The target is a carrier domain-containing protein, possibly just one domain of it.

Target sequence: MTADRVRAIWCRELQRDDIMPDDDFFALGGDSLIMVRIQGAFIEELGAEVLMDQLFLHPTVGSIAAYIDSRAALAP

Starting nanobody, numbered sequentially along the chain: QVQLQESGGGLVQAGGSLRLSCAVSGSSISLYIMGWYRQAPGKQREFVASILSDGHTRYRDSVKGRFTISRDNAKNTVYLQMNSLKPEDTAVYYCNALLSGYTLPLEERLYWGQGTQVTVSS

The predicted pose of the binder on its target:
Amino acid sequence: MTADRVRAIWCRELQRDDIMPDDDFFALGGDSLIMVRIQGAFIEELGAEVLMDQLFLHPTVGSIAAYIDSRAALAP
Amino acid sequence: QVQLQESGGGLVQAGGSLRLSCAVSGSSISLYIMGWYRQAPGKQREFVASILSDGHTRYRDSVKGRFTISRDNAKNTVYLQMNSLKPEDTAVYYCNALLSGYTLPLEERLYWGQGTQVTVSS
């Protein structure tokens, strides 16, 4: 479910509807500006505070969704 | 006021090498994800390479093994070593600095240089 929500945000911000879980953000035409917008959408829409470094380290829908889930599992 | 200035571009034959520099003033590069992007005429700006504050690097697939991003925190400068250059690498190269971890306005988080032209002739 997190991955579906992440994909929806990426599709909107990258203006694509064909994003697969293992597609690389930068290969899809992403850049720093789009990543800033995605970070903001994660906060506003998912309540997920993700540092920019983590978005660069997890540059696919699948990997950043797994990261978000791992952080939620650690929260009290 | 963070400012970035690229240098080191020029005309080079295919197979040659160039090293780009990005000198930063107004803040320490250690606070930023530093990156290189490029834009050919009539095309969208595309990612080339990034280096995180902890030293992790990332490259566009088409440049892996040929380009190396590095930084020197003491000189507050980021480099892009470009080897085995191809005509398709021809573009204006921009460095940028992206502050992590905050919801600050974009103009306080993301800074770009003016660009340096790289032209690779066949």
């Amino acid at each position: 479910m997190t991955a579906d929500r992440v994909r929806a945000i990426w599709c909107r911000e990258l203006q694509r509807d064909d994003i697969m879980p293992d597609d690389d953000f930068f290969a899809l035409g992403g850049d720093s500006l789009i990543m800033v917008r995605i970070q903001g959408a994660f906060i506003e829409e998912l309540g997920a505070e993700v540092l920019m470094d983590q978005l660069f380290l997890h540059p696919t829908v699948g990997s950043i969704a797994a990261y978000i889930d791992s952080r939620a599992a650690l929260a009290p | 006021q963070v400012q970035l200035q690229e240098s080191g571009g020029g005309l080079v034959q295919a197979g040659g090498s160039l090293r780009l520099s990005c000198a930063v003033s107004g803040s320490s590069i250690s606070l930023y994800i530093m990156g290189w992007y490029r834009q050919a005429p009539g095309k969208q700006r595309e990612f080339v390479a990034s280096i995180l504050s902890d030293g992790h690097t990332r490259y566009r697939d088409s440049v892996k093994g040929r380009f190396t991003i590095s930084r020197d925190n003491a000189k507050n400068t980021v480099y892009l070593q470009m080897n085995s250059l191809k005509p398709e690498d021809t573009a204006v190269y921009y460095c940028n600095a992206l502050l992590s971890g905050y919801t600050l306005p974009l103009e306080e988080r993301l800074y770009w240089g003016q660009g340096t032209q790289v032209t690779v002739s066949s």

All structures and binding outcomes here are computed predictions, not measurements.

Problem: The template, meaning the best design so far, is initially the starting nanobody. How does it respond to L to V at position 52 and S to Y at position 53, both in CDR2?

Solution: The mutant comes out behind in the prediction. Y53 gains a hydrogen bond to the target's D53, and the binder's S100 gains backbone bonds. However, L52 rests against the target's F56 and L57, whereas the shorter V52 only grazes D53 and F56. Lost hydrophobic packing may outweigh the gains.

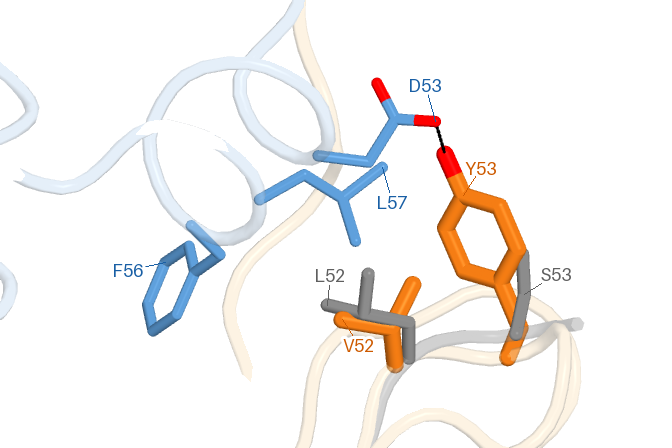
L to V at 52 and S to Y at 53, with old side chains gray, new ones orange, and target D53, F56 and L57 blue. Only one of the repeated predictions is pictured each time, with dashes for its possible hydrogen bonds; the description keeps to bonds found in a majority of the models.

Problem: What follows from L to I at position 98 and L to D at position 106, in CDR3?

Solution: The pair is expected to hurt badly, and no reliable pose emerges. L98 normally packs against the target's M52 and F56, and L106 against its L33 and V36. Altered branching or a charge beside nonpolar residues could be responsible.

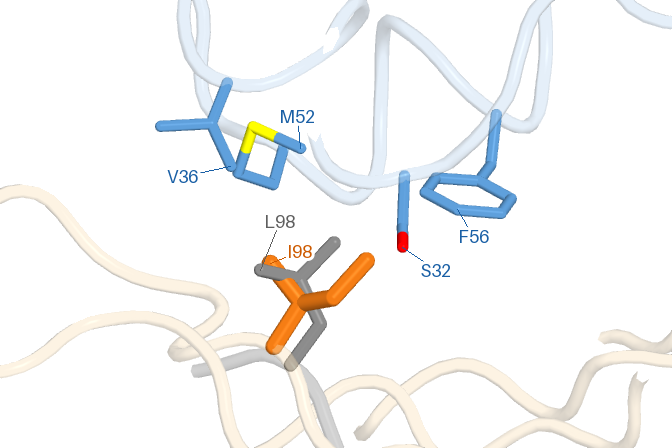
L to I at 98, with target S32, V36, M52 and F56.

Problem: How do H to M at position 56 and R to Y at position 58 fare in CDR2?

Solution: They are predicted to be very harmful, leaving placement uncertain. In the template, H56 touches the target's L57, while R58 forms a salt bridge with its D24 and lies against F26 and P59. Neither mutation can be blamed individually.

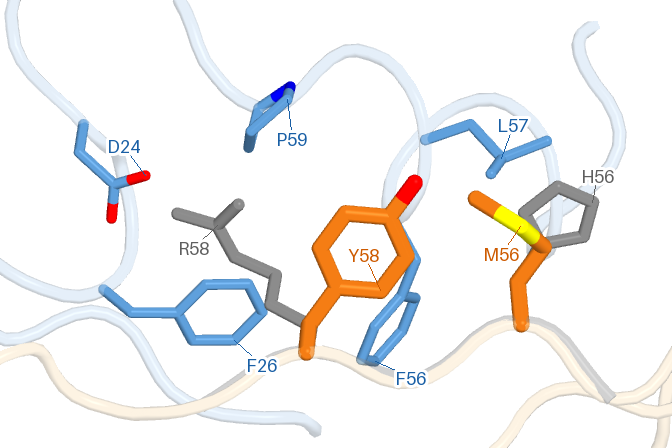
H to M at 56 and R to Y at 58, overlaid on the template pose with target D24, F26, F56, L57 and P59.

Problem: What about L to Y at position 52 with R to N at position 58?

Solution: This mutant is far inferior by the score and has no dependable pose. Asparagine cannot keep the salt bridge, and tyrosine may be too bulky for leucine's place against the target's F56 and L57.

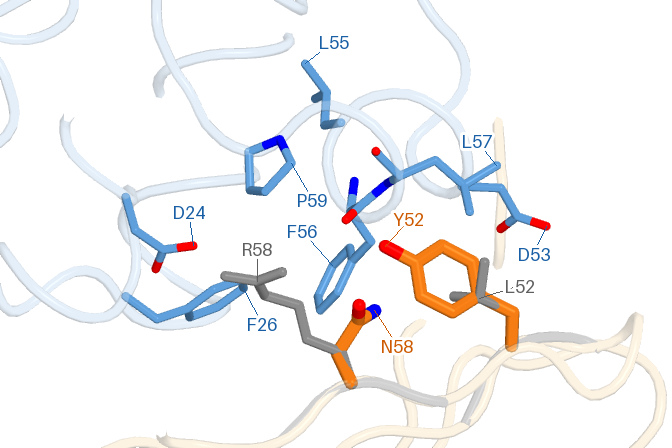
L to Y at 52 and R to N at 58, overlaid on the template pose with target D24, F26, F56 and L57.

Problem: Suppose L to Y at position 52 instead accompanies G to S at position 101, in CDR3?

Solution: The prediction again puts the mutant far behind, without a trustworthy pose. G101 only skims the target's Q39 and M52, so suspicion falls on Y52, which both mutants share.

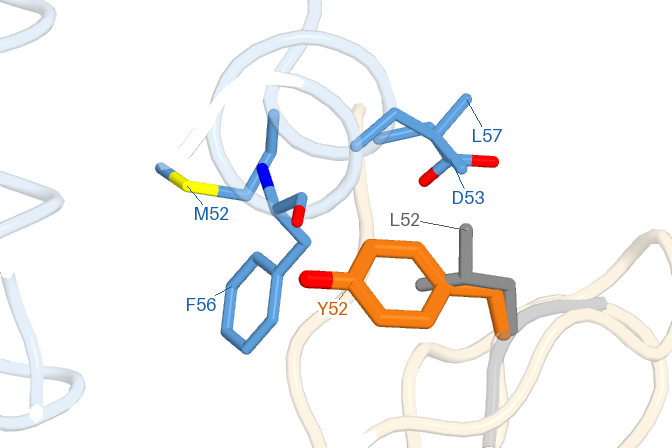
L to Y at 52, overlaid on the template pose with target M52, D53, F56 and L57.

Problem: What happens with R to N at position 58 and L to F at position 110, in CDR3?

Solution: The pair is predicted to be harmless, scoring about level, and the template stays. N58 loses the salt bridge but still touches the target's F26 and bonds to its F56 backbone. F110 adds the target's V36 to leucine's contacts with S32 and L33. The binder's S100 gains backbone bonds, while its N96 loses a hydrogen bond. The salt bridge appears dispensable.

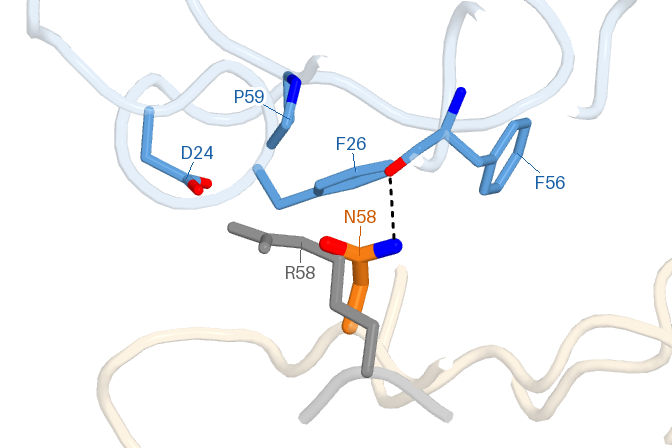
R to N at 58, with target D24, F26, F56 and P59.

Problem: How does S to Y at position 53 combine with N to Y at position 96, in CDR3?

Solution: Together they are predicted to destabilize the complex severely, and placement becomes unreliable. The small N96 hydrogen-bonds to the target's S32, and a large ring may not fit there.

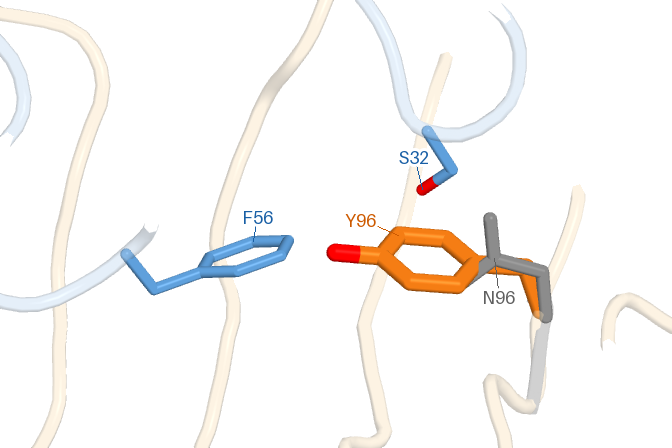
N to Y at 96, overlaid on the template pose with target S32 and F56.

Problem: What do S to Y at position 100 and L to M at position 106 do in CDR3?

Solution: They are expected to hurt greatly, giving no convincing pose. S100 hydrogen-bonds to the target's D53, and tyrosine holds its hydroxyl much farther out. That seems likelier to matter than methionine replacing leucine against the target's L33 and V36.

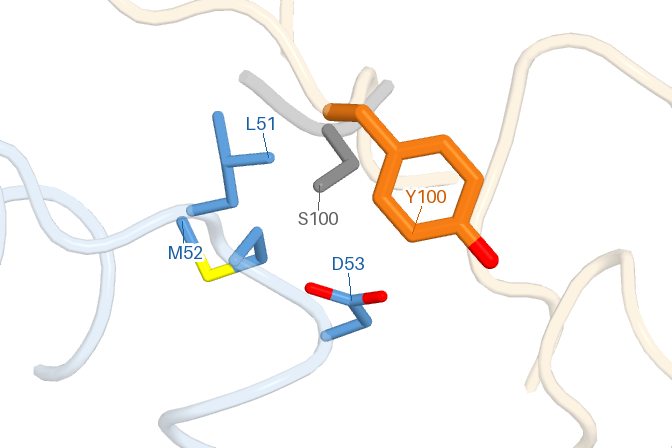
S to Y at 100, with target L51, M52 and D53.

Problem: What is the effect of I to E at position 33, in CDR1, with R to T at position 109, in CDR3?

Solution: The result is far inferior by the score, with an uncertain pose. I33 nestles against the target's M52, D53 and F56, where glutamate would probably meet both nonpolar surface and a like charge. Threonine may also be too short to keep R109's hydrogen bond to the target's Q39.

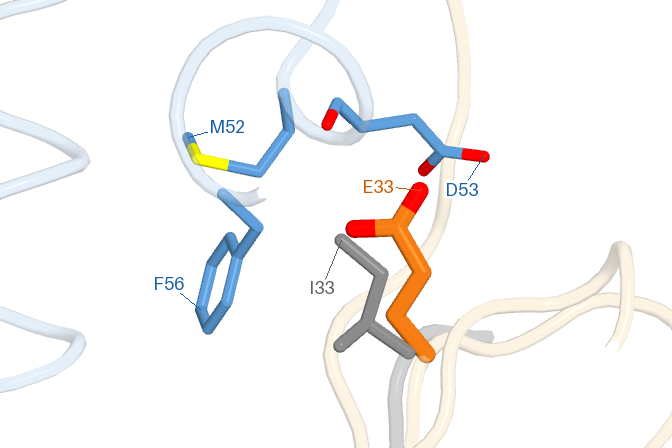
I to E at 33, overlaid on the template pose with target M52, D53 and F56.

Problem: How does L to V at position 52 fare alongside L to F at position 106?

Solution: It comes out far behind in the prediction, with no credible placement. V52 has already shown reduced packing, and phenylalanine may crowd the target's L33 and V36, where L106 sits.

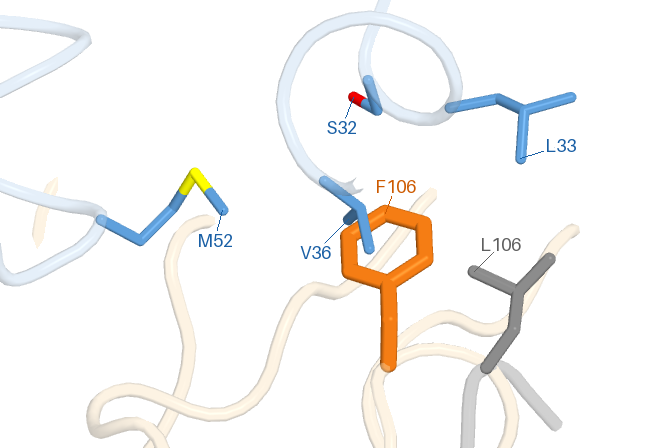
L to F at 106, overlaid on the template pose with target S32, L33, V36 and M52.

Problem: Can CDR2 take L to N at position 52 and R to T at position 58?

Solution: These mutations are predicted to be highly harmful, and the pose is unresolved. Polar asparagine is probably a poor substitute for leucine against the target's F56 and L57. Threonine also gives up R58's reach toward the target's D24.

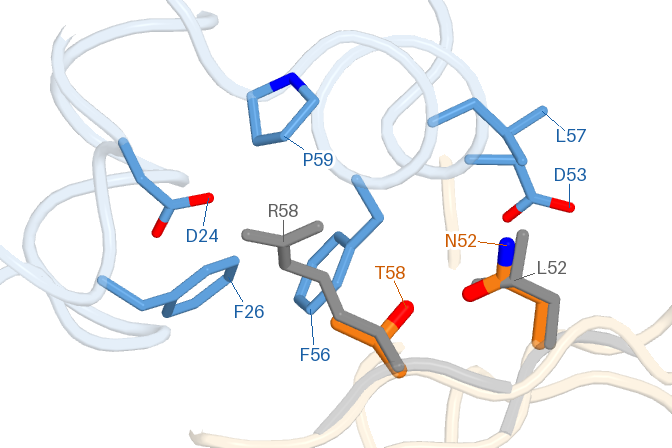
L to N at 52 and R to T at 58, overlaid on the template pose with target D24, F26, F56 and L57.

Problem: What comes of R to M at position 58 and L to R at position 98?

Solution: Strong destabilization is predicted, with no firm pose. Replacing L98 puts a long, charged side chain by the target's nonpolar M52 and F56, plausibly costing more than the lost salt bridge at 58.

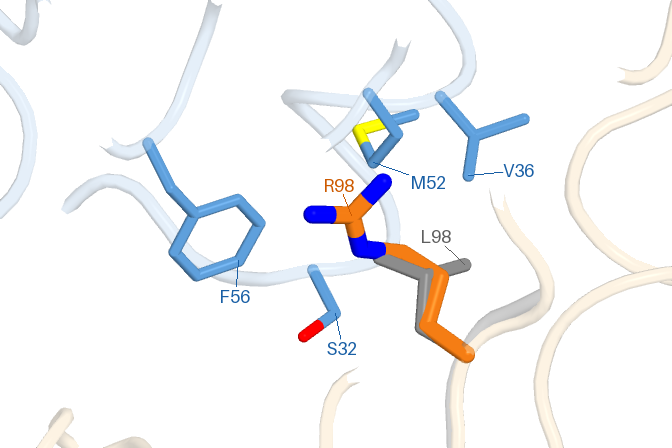
L to R at 98, overlaid on the template pose with target S32, V36, M52 and F56.

Problem: Where do S to V at position 53 and R to K at position 58 lead?

Solution: The mutant comes out ahead in the prediction and becomes the template. V53, like serine, only brushes the target's D53. K58 loses the salt bridge and merely grazes the target's F56 and P59. The binder's S100 gains backbone hydrogen bonds to the target's Q39 and M52, but these also appear in mutants that do not improve, so contacts leave the gain unexplained.

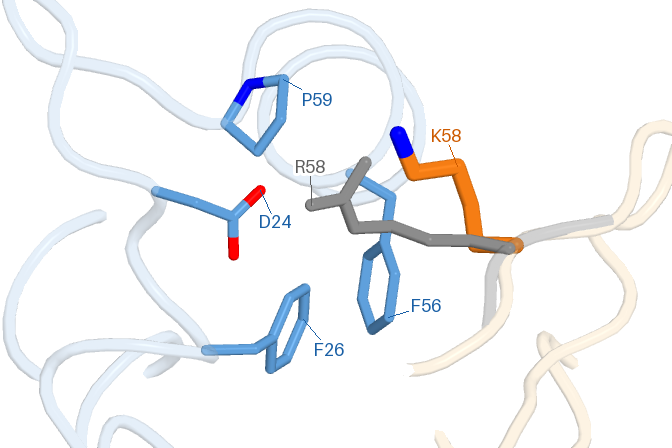
R to K at 58, with target D24, F26, F56 and P59.

Problem: How does this template respond to L to T at position 52 and S to T at position 100?

Solution: The pair is expected to hurt considerably, and no reliable pose remains. T52 offers the target's F56 and L57 less nonpolar surface than leucine. At 100, an extra methyl group may disturb serine's bonds to the target's Q39, M52 and D53.

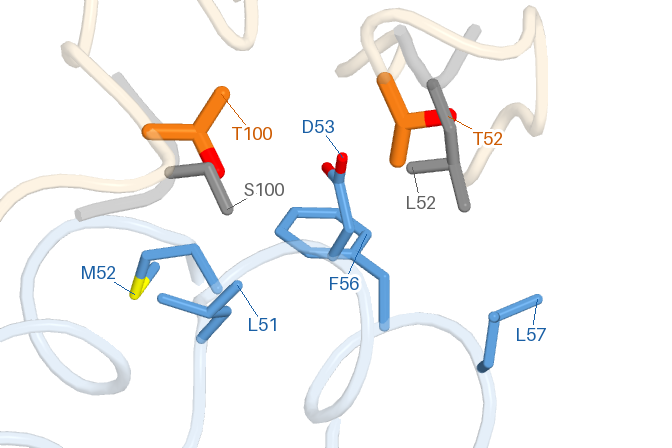
L to T at 52 and S to T at 100, with target L51, M52, D53, F56 and L57.

Problem: What about H to S at position 56 with Y to F at position 102, in CDR3?

Solution: The prediction is roughly a tie, so the template stands. S56 loses histidine's contact with the target's L57. F102 cannot make tyrosine's hydrogen bond to the target's E49, but still packs against its Q39, I43, E49 and L51. The ring seems to matter more than the hydroxyl.

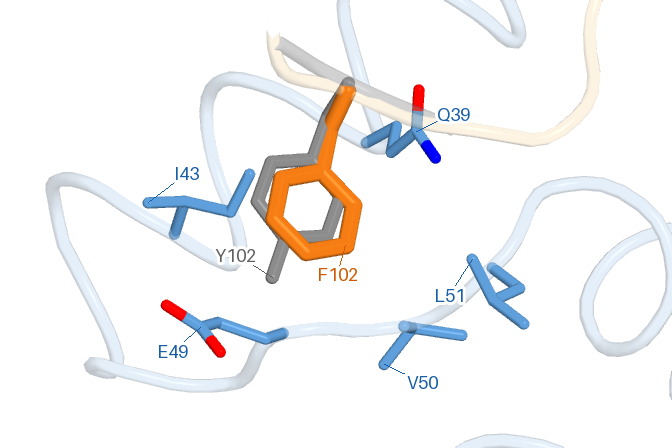
Y to F at 102, with target Q39, I43, E49 and L51.

Problem: What happens with S to D at framework-adjacent CDR2 position 50 and L to I at position 98?

Solution: The mutant is far inferior by the score. D50 touches the target's F56 as serine does, but brings a charge to that nonpolar ring. I98 shifts from the target's M52 and F56 to its S32 and V36, and the binder's S100 loses its backbone bonds. CDR3 may no longer seat properly.

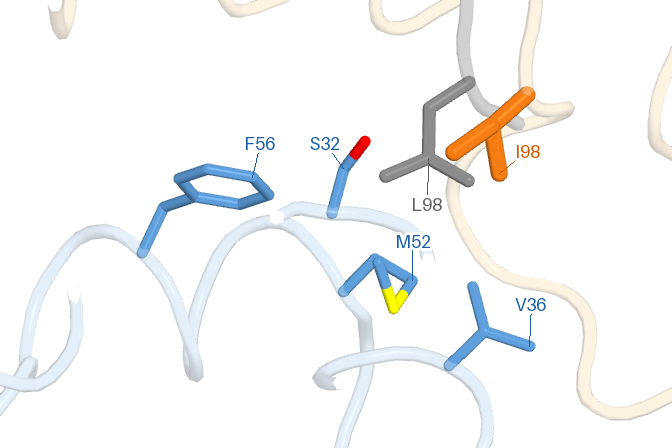
L to I at 98, with target S32, V36, M52 and F56.

Problem: How do G to R at position 101 and R to Q at position 109 fare?

Solution: They are predicted to stabilize the complex, and both enter the template. R101 packs against the target's L51, which glycine hardly reaches. Q109 keeps the hydrogen bond to the target's Q39 and adds contact with V36. The binder's Y102 leaves the target's E49 and gains V36 and G40, while S100 loses one bond. Broader packing may explain the shared gain.

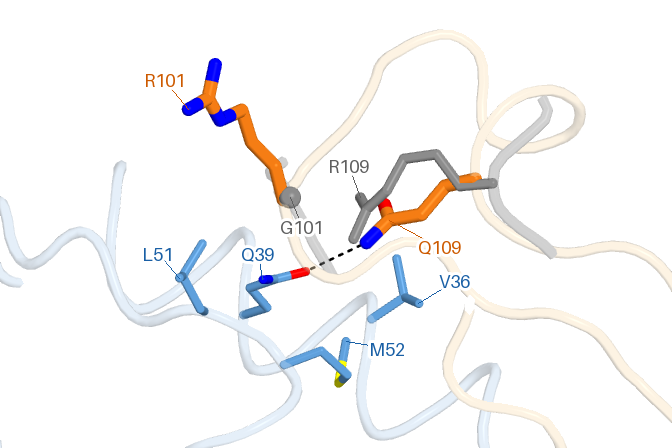
G to R at 101 and R to Q at 109, with target V36, Q39, L51 and M52.

Problem: What follows from N to D at position 96 and L to A at position 106?

Solution: The pair is predicted to be helpful and is kept. D96, similar in size to asparagine, preserves the hydrogen bond to the target's S32. A106 retains only faint contact with the target's L33 and V36. Leucine's packing there appears unnecessary, though the contacts do not explain the improvement.

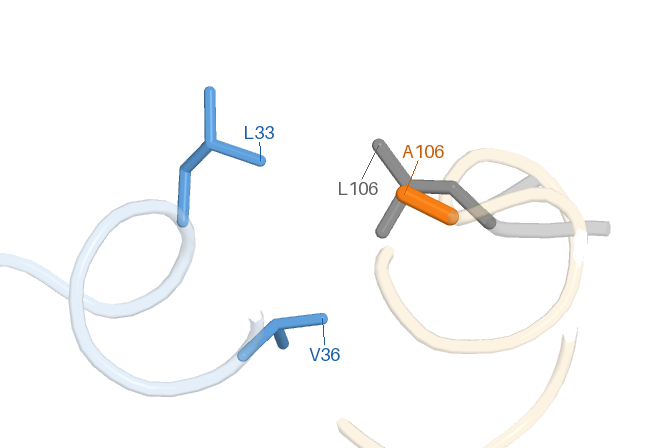
L to A at 106, with target L33 and V36.

The best design carries V53, K58, D96, R101, A106 and Q109. It comes out far ahead of the start in the prediction, with a confidently modelled interface.

Its sequence: QVQLQESGGGLVQAGGSLRLSCAVSGSSISLYIMGWYRQAPGKQREFVASILVDGHTKYRDSVKGRFTISRDNAKNTVYLQMNSLKPEDTAVYYCDALLSRYTLPAEEQLYWGQGTQVTVSS

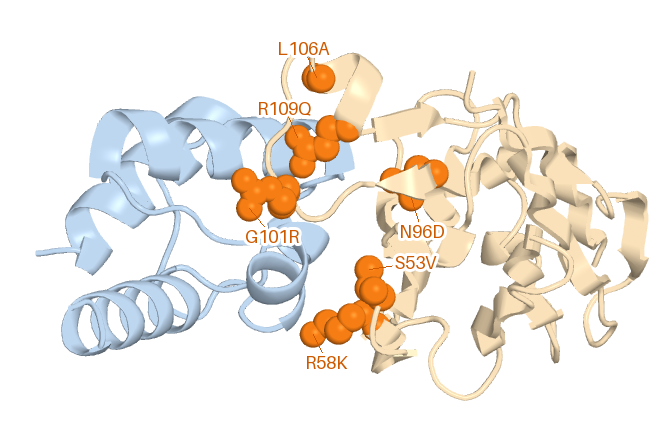
The whole final complex, with the target pale blue, the binder pale orange and mutated side chains as orange spheres.

The predictions favor covering the target's M52, F56 and L57 with the binder's aliphatic I33, L52 and L98, supported by a small, neutral S50. The untested framework residues also contribute: F47 meets the target's F26, and Y37 its D31 and S32.

In CDR3, they favor a compact hydrogen-bonding residue at 96 for the target's S32, and serine at 100 for its Q39, M52 and D53. R101 rests on the target's L51 and, in the best design, forms a salt bridge with E49. An aromatic ring suits position 102, glutamine suits 109, and a hydrophobic residue at 110 covers the target's S32 and L33.

The predictions argue against replacing L52 or L98, placing charges at 33 or 50, and adding bulk at 96, 100 or 106. The salt bridge from position 58 appears optional. Because every mutation is tested in a pair, these preferences remain inferences.